Target, a toxin of the type II toxin-antitoxin MqsR family from Thermodesulfobacteriota: MSTIGYMVMVKDKPHYSLGKVRMLAKQENGCRITMRARETARNDFGWGVGEIKRAISKLQQSDFHKSNYKFNNPKIHVDYYKAENLIGEKVYTHFRIEDGVLIIDSFKEI
Starting binder, an antibody Fv made of a VH and a VL chain: VH: EVQLQESGPSLVKPSQTLSLTCSVTGDSITNNFWSWIRKFPGNKLEYMGYITDSGRAYYHPSLKSRISITRDTSKNQYYLQLNSVTTEDTATYYCARYGLDYWGQGTSVTVSS VL: DIVLTQSPATLSVTPGDSVSLSCRASQSVSKRLHWYQQKSHESPRLLIKYASELQSGIPSRFSGSGSGTDFTLSINSVETEDFGMYFCQQRKGGLWTFGGGTKLEIK

A model of the two together, with the target as the first chain:
Amino acid sequence: MSTIGYMVMVKDKPHYSLGKVRMLAKQENGCRITMRARETARNDFGWGVGEIKRAISKLQQSDFHKSNYKFNNPKIHVDYYKAENLIGEKVYTHFRIEDGVLIIDSFKEI
Amino acid sequence: EVQLQESGPSLVKPSQTLSLTCSVTGDSITNNFWSWIRKFPGNKLEYMGYITDSGRAYYHPSLKSRISITRDTSKNQYYLQLNSVTTEDTATYYCARYGLDYWGQGTSVTVSS
Amino acid sequence: DIVLTQSPATLSVTPGDSVSLSCRASQSVSKRLHWYQQKSHESPRLLIKYASELQSGIPSRFSGSGSGTDFTLSINSVETEDFGMYFCQQRKGGLWTFGGGTKLEIK
Repeated sequence: MSTIGYMVMVKDKPHYSLGKVRMLAKQENGCRITMRARETARNDFGWGVGEIKRAISKLQQSDFHKSNYKFNNPKIHVDYYKAENLIGEKVYTHFRIEDGVLIIDSFKEI
Repeated sequence: EVQLQESGPSLVKPSQTLSLTCSVTGDSITNNFWSWIRKFPGNKLEYMGYITDSGRAYYHPSLKSRISITRDTSKNQYYLQLNSVTTEDTATYYCARYGLDYWGQGTSVTVSS
Repeated sequence: DIVLTQSPATLSVTPGDSVSLSCRASQSVSKRLHWYQQKSHESPRLLIKYASELQSGIPSRFSGSGSGTDFTLSINSVETEDFGMYFCQQRKGGLWTFGGGTKLEIK
């Protein structure tokens, strides 16, 4: 059985617990931030890796937007957040966990 | 409600170190980033820098060689040190939450012989 | 540094007048431009964030507009409590700067 394109499953609950996300953000080798996310965080907020990780650790359930599958791998979920006041900033971010590593793919102004 | 209060000397001699304390109530300083701002005579505002909840600080490039921002989480306070002051450092100093939505009342500091 | 130029330097008005204050940036700051009020012997107070968003607790007679390099703070029907200094501030990237201010005074 085959469908045209990926089946989109939008969830109204996070796939990853924020407790696990916070734990991985604190671990020295638990978090990776893509070059694109680092560049946009610097350009928008003046934030480096340290600020990004601290902001991720401050996310609340109310900031959750949606969860969906990764484009080329339906076994990997991506959680999307839109935070209206994250350390005084409006932040859009999305991330996934692969092989026990938190991967922040996007971190930018809403 | 978050409240901030600056404290420290109102008069400092040239070449000395200016040291100020910001006492924060209504929230833990580990829940946000925290800033120092100053206003010079003539109404010029300057953003001096901030400290993160982990204790790492970031500074305006023009101050980087003379400024230190530190904290004490057990006292819920953060601090400004400005070394080698001159009369050009005469200003009203404010502490504020990073988003600049809550400010202290300000403390006037004069640098004079 | 991104330079913010506010005009006019002083604006003299009668209560009930509607006014506009200008802030121009030397390069684009997108919508990352914020407005503050400072009355005599008080700390700055955040009025408008992100060019146009009214901060909680600020009267609706205040509004902001603009994007990029040209920004406006408007006060519809000035009240006696509104007299004082107004500053714009940009937060594009890590080097934040303030404008020189506009003094709003009674005519």

## The site

MqsR toxins are known as ribonucleases that cut messenger RNA. The Fv sat on a patch of the target built from a helical stretch (Arg42 to Phe45, then Gly50 to Lys58), the loop residues Gly46 and Trp47, a second loop (Ile87 to Lys90), and Glu109 on a strand. The patch mixed exposed hydrophobic surface, at Phe45, Trp47 and Ile87, with closely spaced charges of both signs. Binder numbering is sequential along each chain.

In the starting design, VH Phe33 and Tyr98 covered Trp47 and Ile87, VH Tyr50 hydrogen-bonded to Glu51, and VH Asp53 formed salt bridges with Arg54 and Lys58. On the other chain, VL Arg32 paired with Glu89 and Glu109, VL Glu53 with Lys90, and VL Lys92 with Asp44. VL Tyr50 lay over Lys90, and the backbone of VL Gly93 hydrogen-bonded to that of Asn43 and Asp44.

Each variant below carried one edit to the working design, the best found so far, and replaced it only if predicted to be better. All structures and effects here are computed; none has been checked at the bench.

## VH Tyr58 to Asn

Tyr58, in CDR-H2, made no steady contact with the target. The edit put a smaller, polar side chain there.

This variant was predicted to boost binding by a large margin, and it became the working design. Asn58 touched the target's Glu51 only lightly, while the neighboring VH Arg56 gained a salt bridge with Glu51. The direct contact seems too slight to explain so large an effect, and this variant alone cannot show whether the salt bridge mattered.

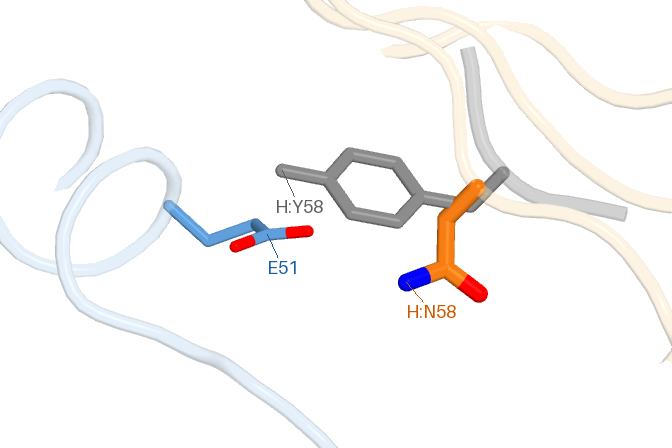
VH Tyr58 to Asn beside the target's Glu51, with the old side chain in gray, the new one in orange and the target residue in blue. These views use one predicted model apiece and draw its polar contacts as dashes; the text goes by what most predictions agree on, which may be fewer bonds.

## VH Tyr50 to Lys

Tyr50, also in CDR-H2, hydrogen-bonded to the target's Glu51 and packed against it. Lysine offered a positive charge instead of an aromatic ring.

The edit was predicted to be neutral, so the working design stayed as it was. Lys50 formed a salt bridge with Glu51, but VH Arg56 lost its own. One positive charge probably stood in for another, leaving little net change.

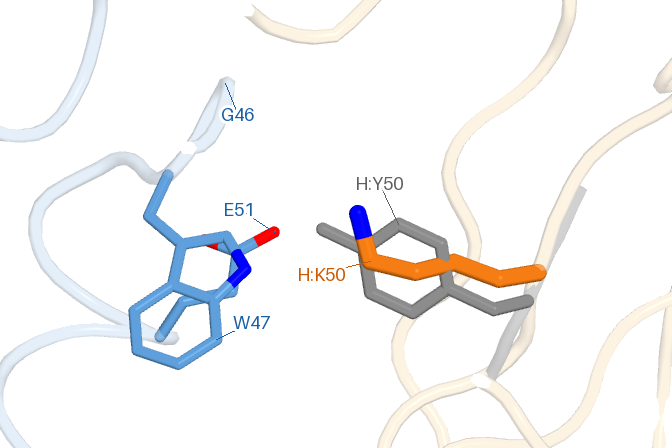
VH Tyr50 to Lys, shown with the target's Gly46, Trp47 and Glu51.

## VL Tyr50 to Lys

Tyr50 in CDR-L2 hydrogen-bonded through its side chain to the backbone of the target's Gly88 and Lys90, and its ring lay against Lys90. Here too the edit was to lysine.

The variant came out far behind in the prediction and was dropped. Lys50 found a salt bridge with Glu109 but lost the contacts with Gly88 and Lys90. A likely reason is that a second positive charge was a poor replacement for an aromatic ring beside Lys90.

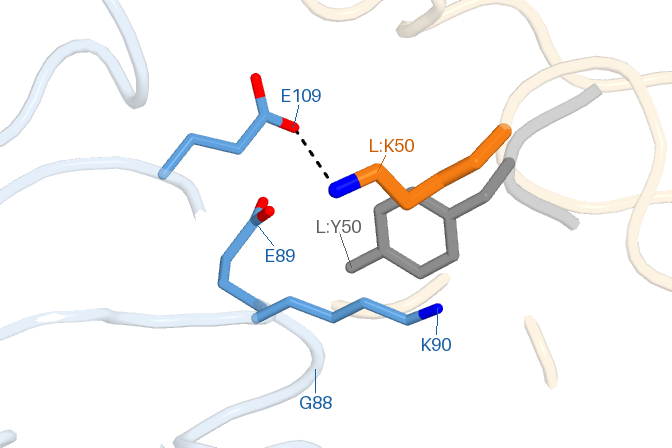
VL Tyr50 to Lys, shown with the target's Gly88, Glu89, Lys90 and Glu109.

## VH Tyr98 to Phe

Tyr98, in CDR-H3, hydrogen-bonded to the target's Trp47 and packed against Trp47 and Ile87. Phenylalanine keeps the ring and removes only the hydroxyl.

By the score this variant was far inferior, and the working design was kept. The model did not settle on a reliable placement for the complex, so its contacts cannot explain the drop. Loss of the hydroxyl's polar contact is a possible cause.

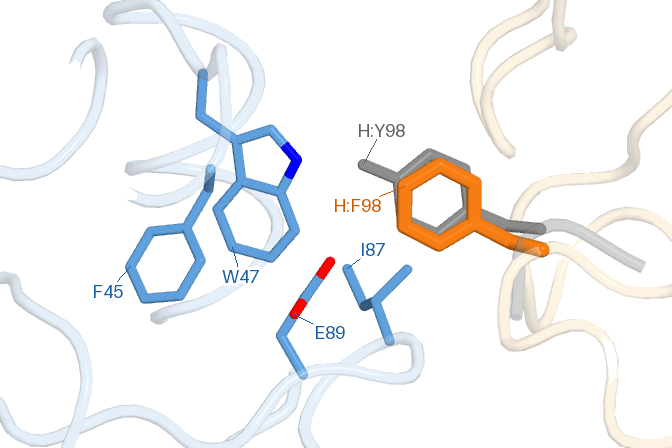
VH Tyr98 to Phe, shown with the target's Phe45, Trp47, Ile87 and Glu89.

## VL Arg32 to Asn

Arg32, in CDR-L1, reached several target groups at once: a salt bridge with Glu89, a hydrogen bond to the backbone of Asp44, and packing against Phe45 and Glu109. Asparagine is shorter and uncharged.

The edit was predicted to diminish binding, and it was not carried forward. Asn32 made only faint contact with Asp44, Glu89 and Glu109. VH Thr52 gained packing on Glu51, but VL Glu53 moved near the target's Glu84, which has the same charge. Losing a positive charge among acidic residues probably hurt.

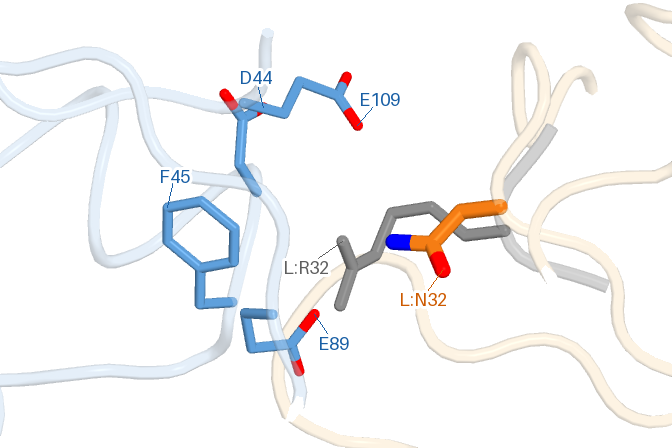
VL Arg32 to Asn, shown with the target's Asp44, Phe45, Glu89 and Glu109.

## VL Gly93 to Tyr

Gly93, in CDR-L3, met the target through backbone alone, hydrogen-bonding to the backbone of Asn43 and Asp44. The edit added a large aromatic side chain.

This was predicted to destabilize the complex, and the working design stood. Tyr93 packed on Asn43 and kept the backbone bond there, but the one to Asp44 was gone. The added bulk may have disturbed a close backbone approach.

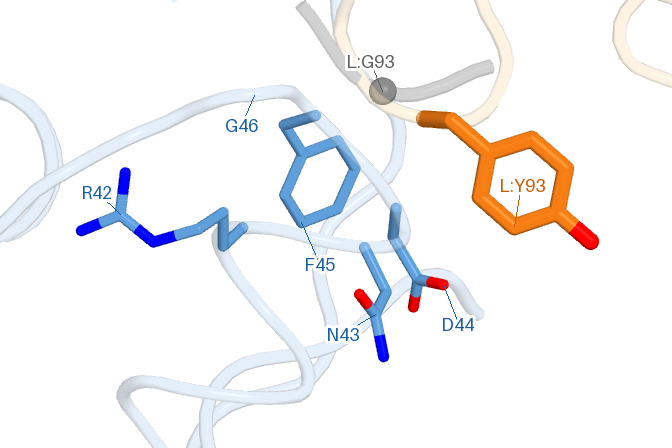
VL Gly93 to Tyr, shown with the target's Arg42, Asn43, Asp44, Phe45 and Gly46.

## VH Tyr98 to Leu

The next edit returned to Tyr98 and its contacts with Trp47 and Ile87, replacing the tyrosine with a smaller side chain that has neither ring nor hydroxyl.

The prediction was strongly deleterious, and the edit was discarded. Leu98 only grazed Trp47 and Ile87. Leucine is hydrophobic, but it probably covered too little surface and could not replace the hydrogen bond to Trp47.

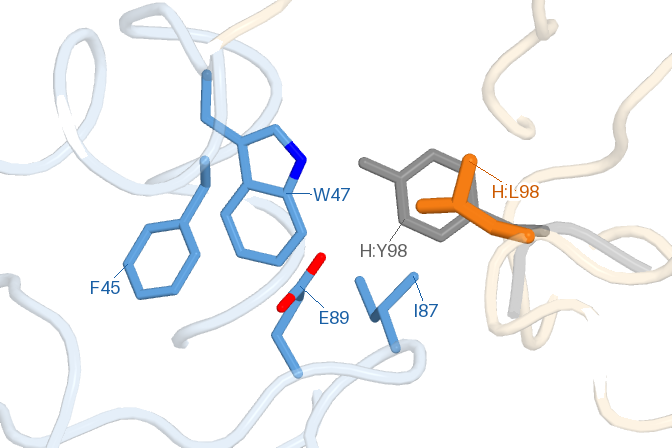
VH Tyr98 to Leu, shown with the target's Phe45, Trp47, Ile87 and Glu89.

## VH Phe33 to Leu

Phe33, in CDR-H1, spread over the target's Trp47, Glu51, Arg54 and Ile87. Leucine keeps the hydrophobic character in a smaller, non-aromatic form.

The variant came out behind in the prediction, leaving the working design unchanged. Leu33 held on to Ile87 alone, and VH Asp53 lost its salt bridge with Lys58. New contacts from VH Thr30, Tyr50 and Thr52, to Arg54, Gly46 and Glu51 respectively, did not make up the difference. The smaller side chain probably left the surface less well covered.

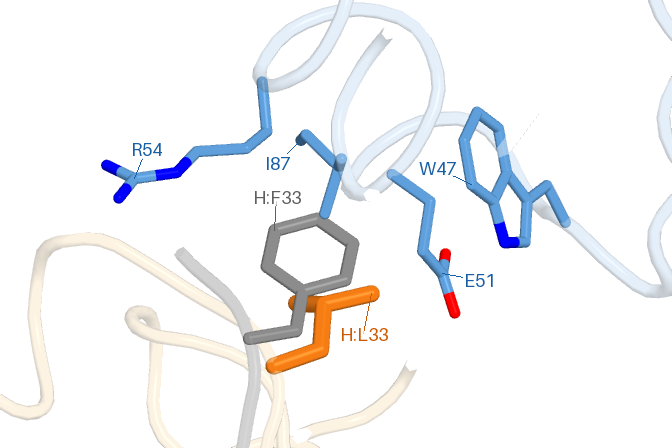
VH Phe33 to Leu, shown with the target's Trp47, Glu51, Arg54 and Ile87.

## VL Arg32 to Ala

This edit cut Arg32 back to a methyl group, removing the means to reach Asp44, Phe45 and Glu89.

It was inferior by the score and went no further. Ala32 brushed only Glu109. VL Arg91 picked up a hydrogen bond to the backbone of Gly88 and VH Thr52 packed on Glu51, yet VL Glu53 again sat near Glu84. As with asparagine, the missing positive charge is the likeliest reason.

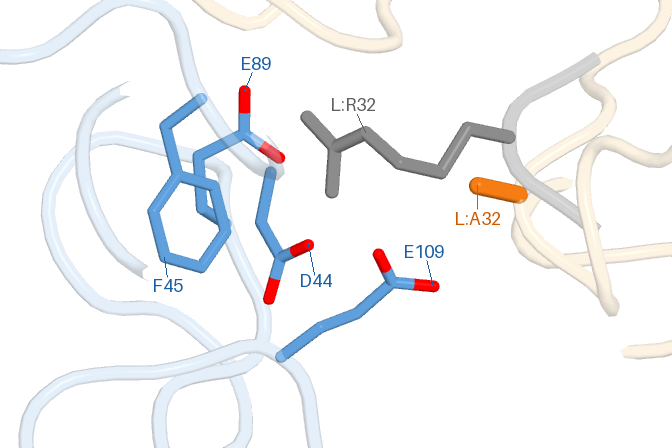
VL Arg32 to Ala, shown with the target's Asp44, Phe45, Glu89 and Glu109.

## VH Arg56 to Leu

In the working design, Arg56 of CDR-H2 held a salt bridge with the target's Glu51. The edit replaced this charged side chain with a hydrophobic one.

The variant was superior by the score, a plain gain, and it became the new working design, now carrying both Asn58 and Leu56. Leu56 gave up the salt bridge and packed against Gly50. Hydrophobic contact apparently suited this spot better than the charge pair, which also suggests that the salt bridge was not essential.

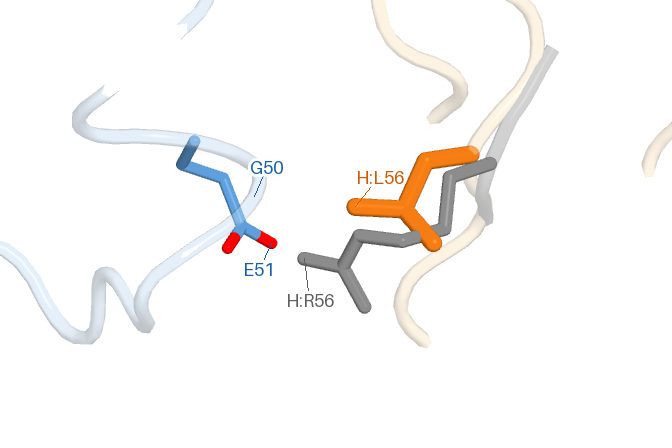
VH Arg56 to Leu, shown with the target's Gly50 and Glu51.

## VH Tyr98 to Asn

In the new working design, Tyr98 kept its hydrogen bond to Trp47 and packed on Trp47, Ile87 and Glu89. Asparagine is polar but small, with no ring.

The edit was predicted to diminish binding and was rejected. Asn98 hydrogen-bonded to the backbone of Ile87 and packed there, and VL Arg91 gained a salt bridge with Glu89, but contact with Trp47 was lost. That loss probably outweighed the new polar contacts.

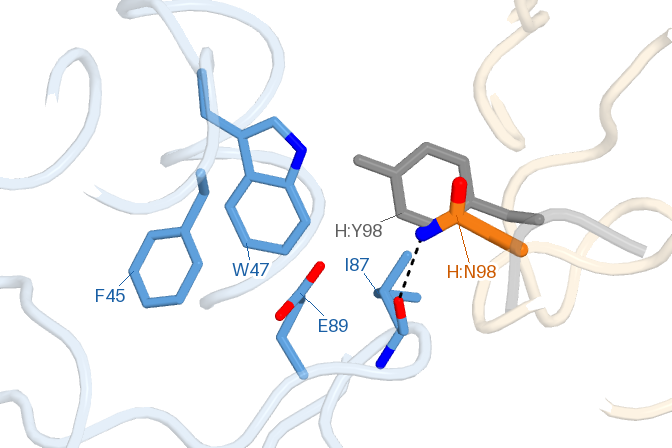
VH Tyr98 to Asn, shown with the target's Phe45, Trp47, Ile87 and Glu89.

## VL Arg32 to Leu

Arg32 now formed salt bridges with both Glu89 and Glu109, along with its hydrogen bond to the backbone of Asp44 and its packing on Phe45. Leucine tested bulk without charge.

The complex was predicted to be strongly destabilized, and the working design held. Leu32 packed only on Glu109. A hydrophobic side chain is probably a poor partner for this acidic pocket.

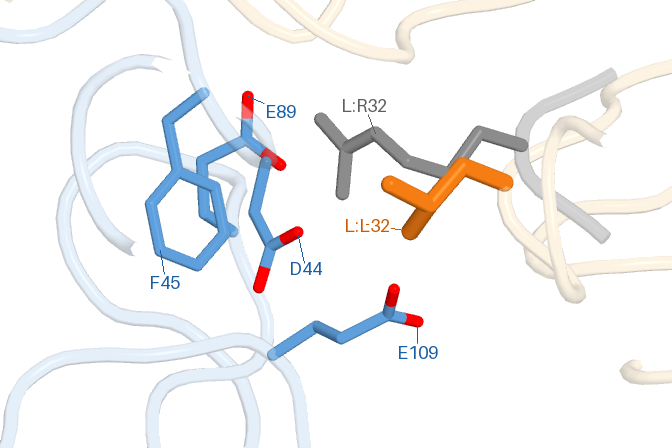
VL Arg32 to Leu, shown with the target's Asp44, Phe45, Glu89 and Glu109.

## VL Gly93 to Leu

Gly93 still relied on backbone hydrogen bonds to Asn43 and Asp44. This edit added a branched hydrophobic side chain.

It was predicted to be deleterious, so glycine remained. Leu93 packed on Asn43 and kept the hydrogen bond there, but lost the one to Asp44, just as tyrosine had. Added side-chain bulk again looks like the likely problem.

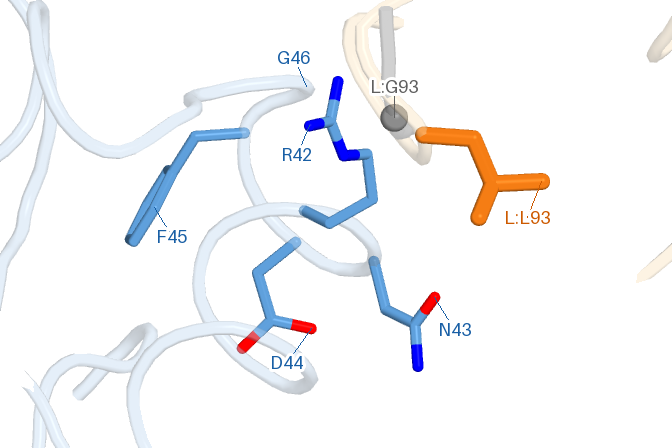
VL Gly93 to Leu, shown with the target's Arg42, Asn43, Asp44, Phe45 and Gly46.

## VL Tyr50 to Phe

VL Tyr50 hydrogen-bonded to the backbone of Gly88 and Lys90 and packed on Lys90. Phenylalanine kept the ring without the hydroxyl.

The prediction showed no real difference, and the working design was retained. Phe50 still packed on Lys90, though both hydrogen bonds were gone. The aromatic ring therefore seems to matter more here than the hydroxyl.

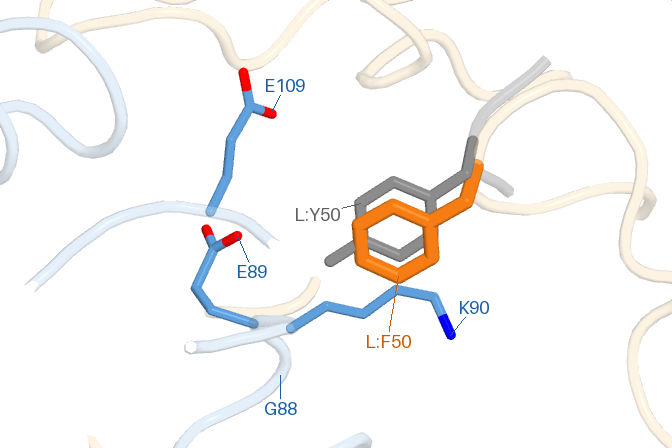
VL Tyr50 to Phe, shown with the target's Gly88, Glu89, Lys90 and Glu109.

## VH Tyr50 to Gln

VH Tyr50 continued to hydrogen-bond to Glu51 and pack on it. Glutamine is polar, but has neither ring nor charge.

This variant fell behind in the prediction and was set aside. Gln50 made no lasting contact with the target, so the likely cost was the lost interaction with Glu51, which lysine had preserved in another form.

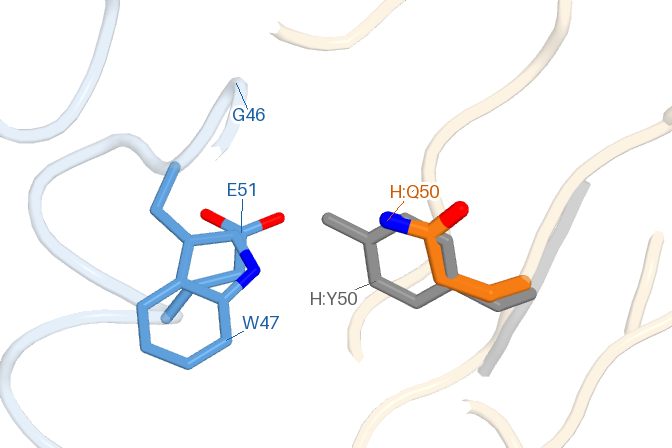
VH Tyr50 to Gln, shown with the target's Gly46, Trp47 and Glu51.

## VH Tyr98 to Phe, in the current working design

The earlier hydroxyl deletion was repeated now that VH carried Leu56. Tyr98 was still bonded to Trp47 and packed on Trp47, Ile87 and Glu89.

Again the edit was predicted to diminish binding, and tyrosine stayed. This time the placement was clear: Phe98 packed on Trp47 and Ile87, without the hydrogen bond. The ring alone was apparently not enough.

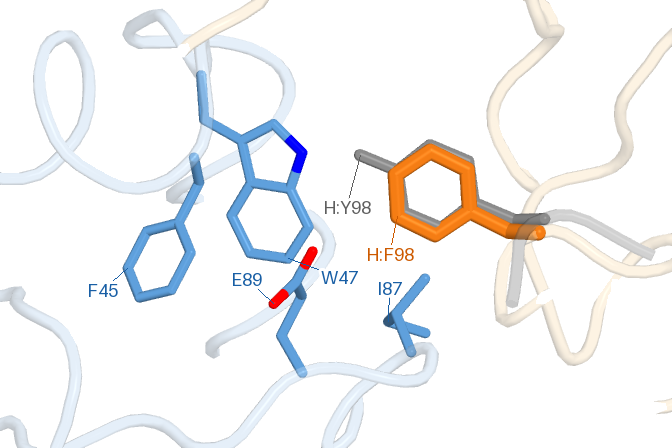
VH Tyr98 to Phe in the later working design, shown with the target's Phe45, Trp47, Ile87 and Glu89.

## VH Ser54 to Gly

Ser54, in CDR-H2, packed on the target's Arg54. Glycine removed its small side chain.

The edit was predicted to be neutral and was not adopted. Gly54 kept only a trace of contact with Arg54, while VL Tyr50 gained a hydrogen bond to Glu89. The serine side chain probably contributed little.

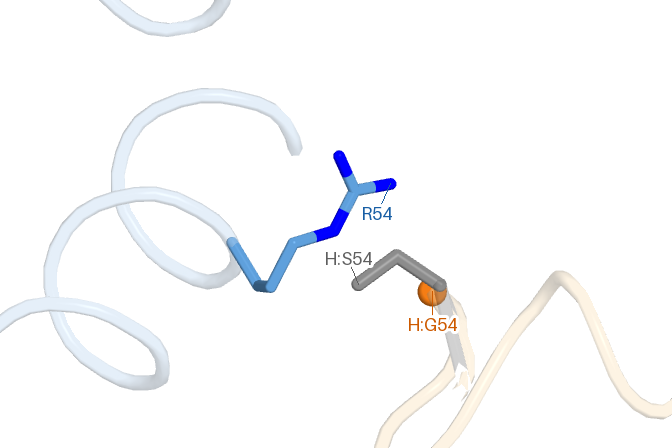
VH Ser54 to Gly, shown with the target's Arg54.

## The final design

The best design overall carried two edits, VH Tyr58 to Asn and VH Arg56 to Leu, and was predicted to bind far better than the starting Fv. In its modelled complex, Asn58 hydrogen-bonded to Glu51 and Leu56 packed on Gly50.

Final binder, VH and VL: VH: EVQLQESGPSLVKPSQTLSLTCSVTGDSITNNFWSWIRKFPGNKLEYMGYITDSGLANYHPSLKSRISITRDTSKNQYYLQLNSVTTEDTATYYCARYGLDYWGQGTSVTVSS VL: DIVLTQSPATLSVTPGDSVSLSCRASQSVSKRLHWYQQKSHESPRLLIKYASELQSGIPSRFSGSGSGTDFTLSINSVETEDFGMYFCQQRKGGLWTFGGGTKLEIK

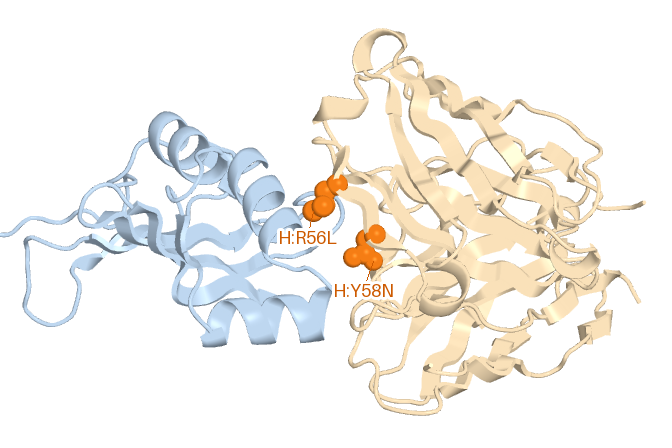
The whole final complex, with the target in pale blue, the binder in pale orange and the side chains that differ from the start as orange spheres.

## What this target wants from a binder

The predictions favored an aromatic residue with a hydroxyl at VH 98, facing Trp47 and Ile87: phenylalanine, leucine and asparagine all fell short. At VH 33 they favored phenylalanine over leucine, the only alternative tried. At VL 32 they favored arginine among Asp44, Glu89 and Glu109, and every uncharged replacement lost ground.

VH 50 needed a side chain that engages Glu51; tyrosine and lysine served about equally, glutamine did not. VL 50 favored an aromatic ring over Lys90, with or without the hydroxyl, and lysine was a poor choice. VL 93 was best left as glycine, since both larger residues cost a backbone hydrogen bond to Asp44. VH 54 tolerated glycine.

The gains came from CDR-H2: asparagine at VH 58, for reasons the contacts only partly explain, and then leucine at VH 56 against Gly50. Leucine was tried only with Asn58 already present, so its effect alone is unknown. VH Asp53, VL Glu53 and VL Lys92 paired with target residues of opposite charge, but were never varied, so their importance remains an inference. Overall, the predictions advise against removing charge beside the acidic cluster, shrinking the aromatics over Trp47 and Ile87, or adding bulk where backbones meet.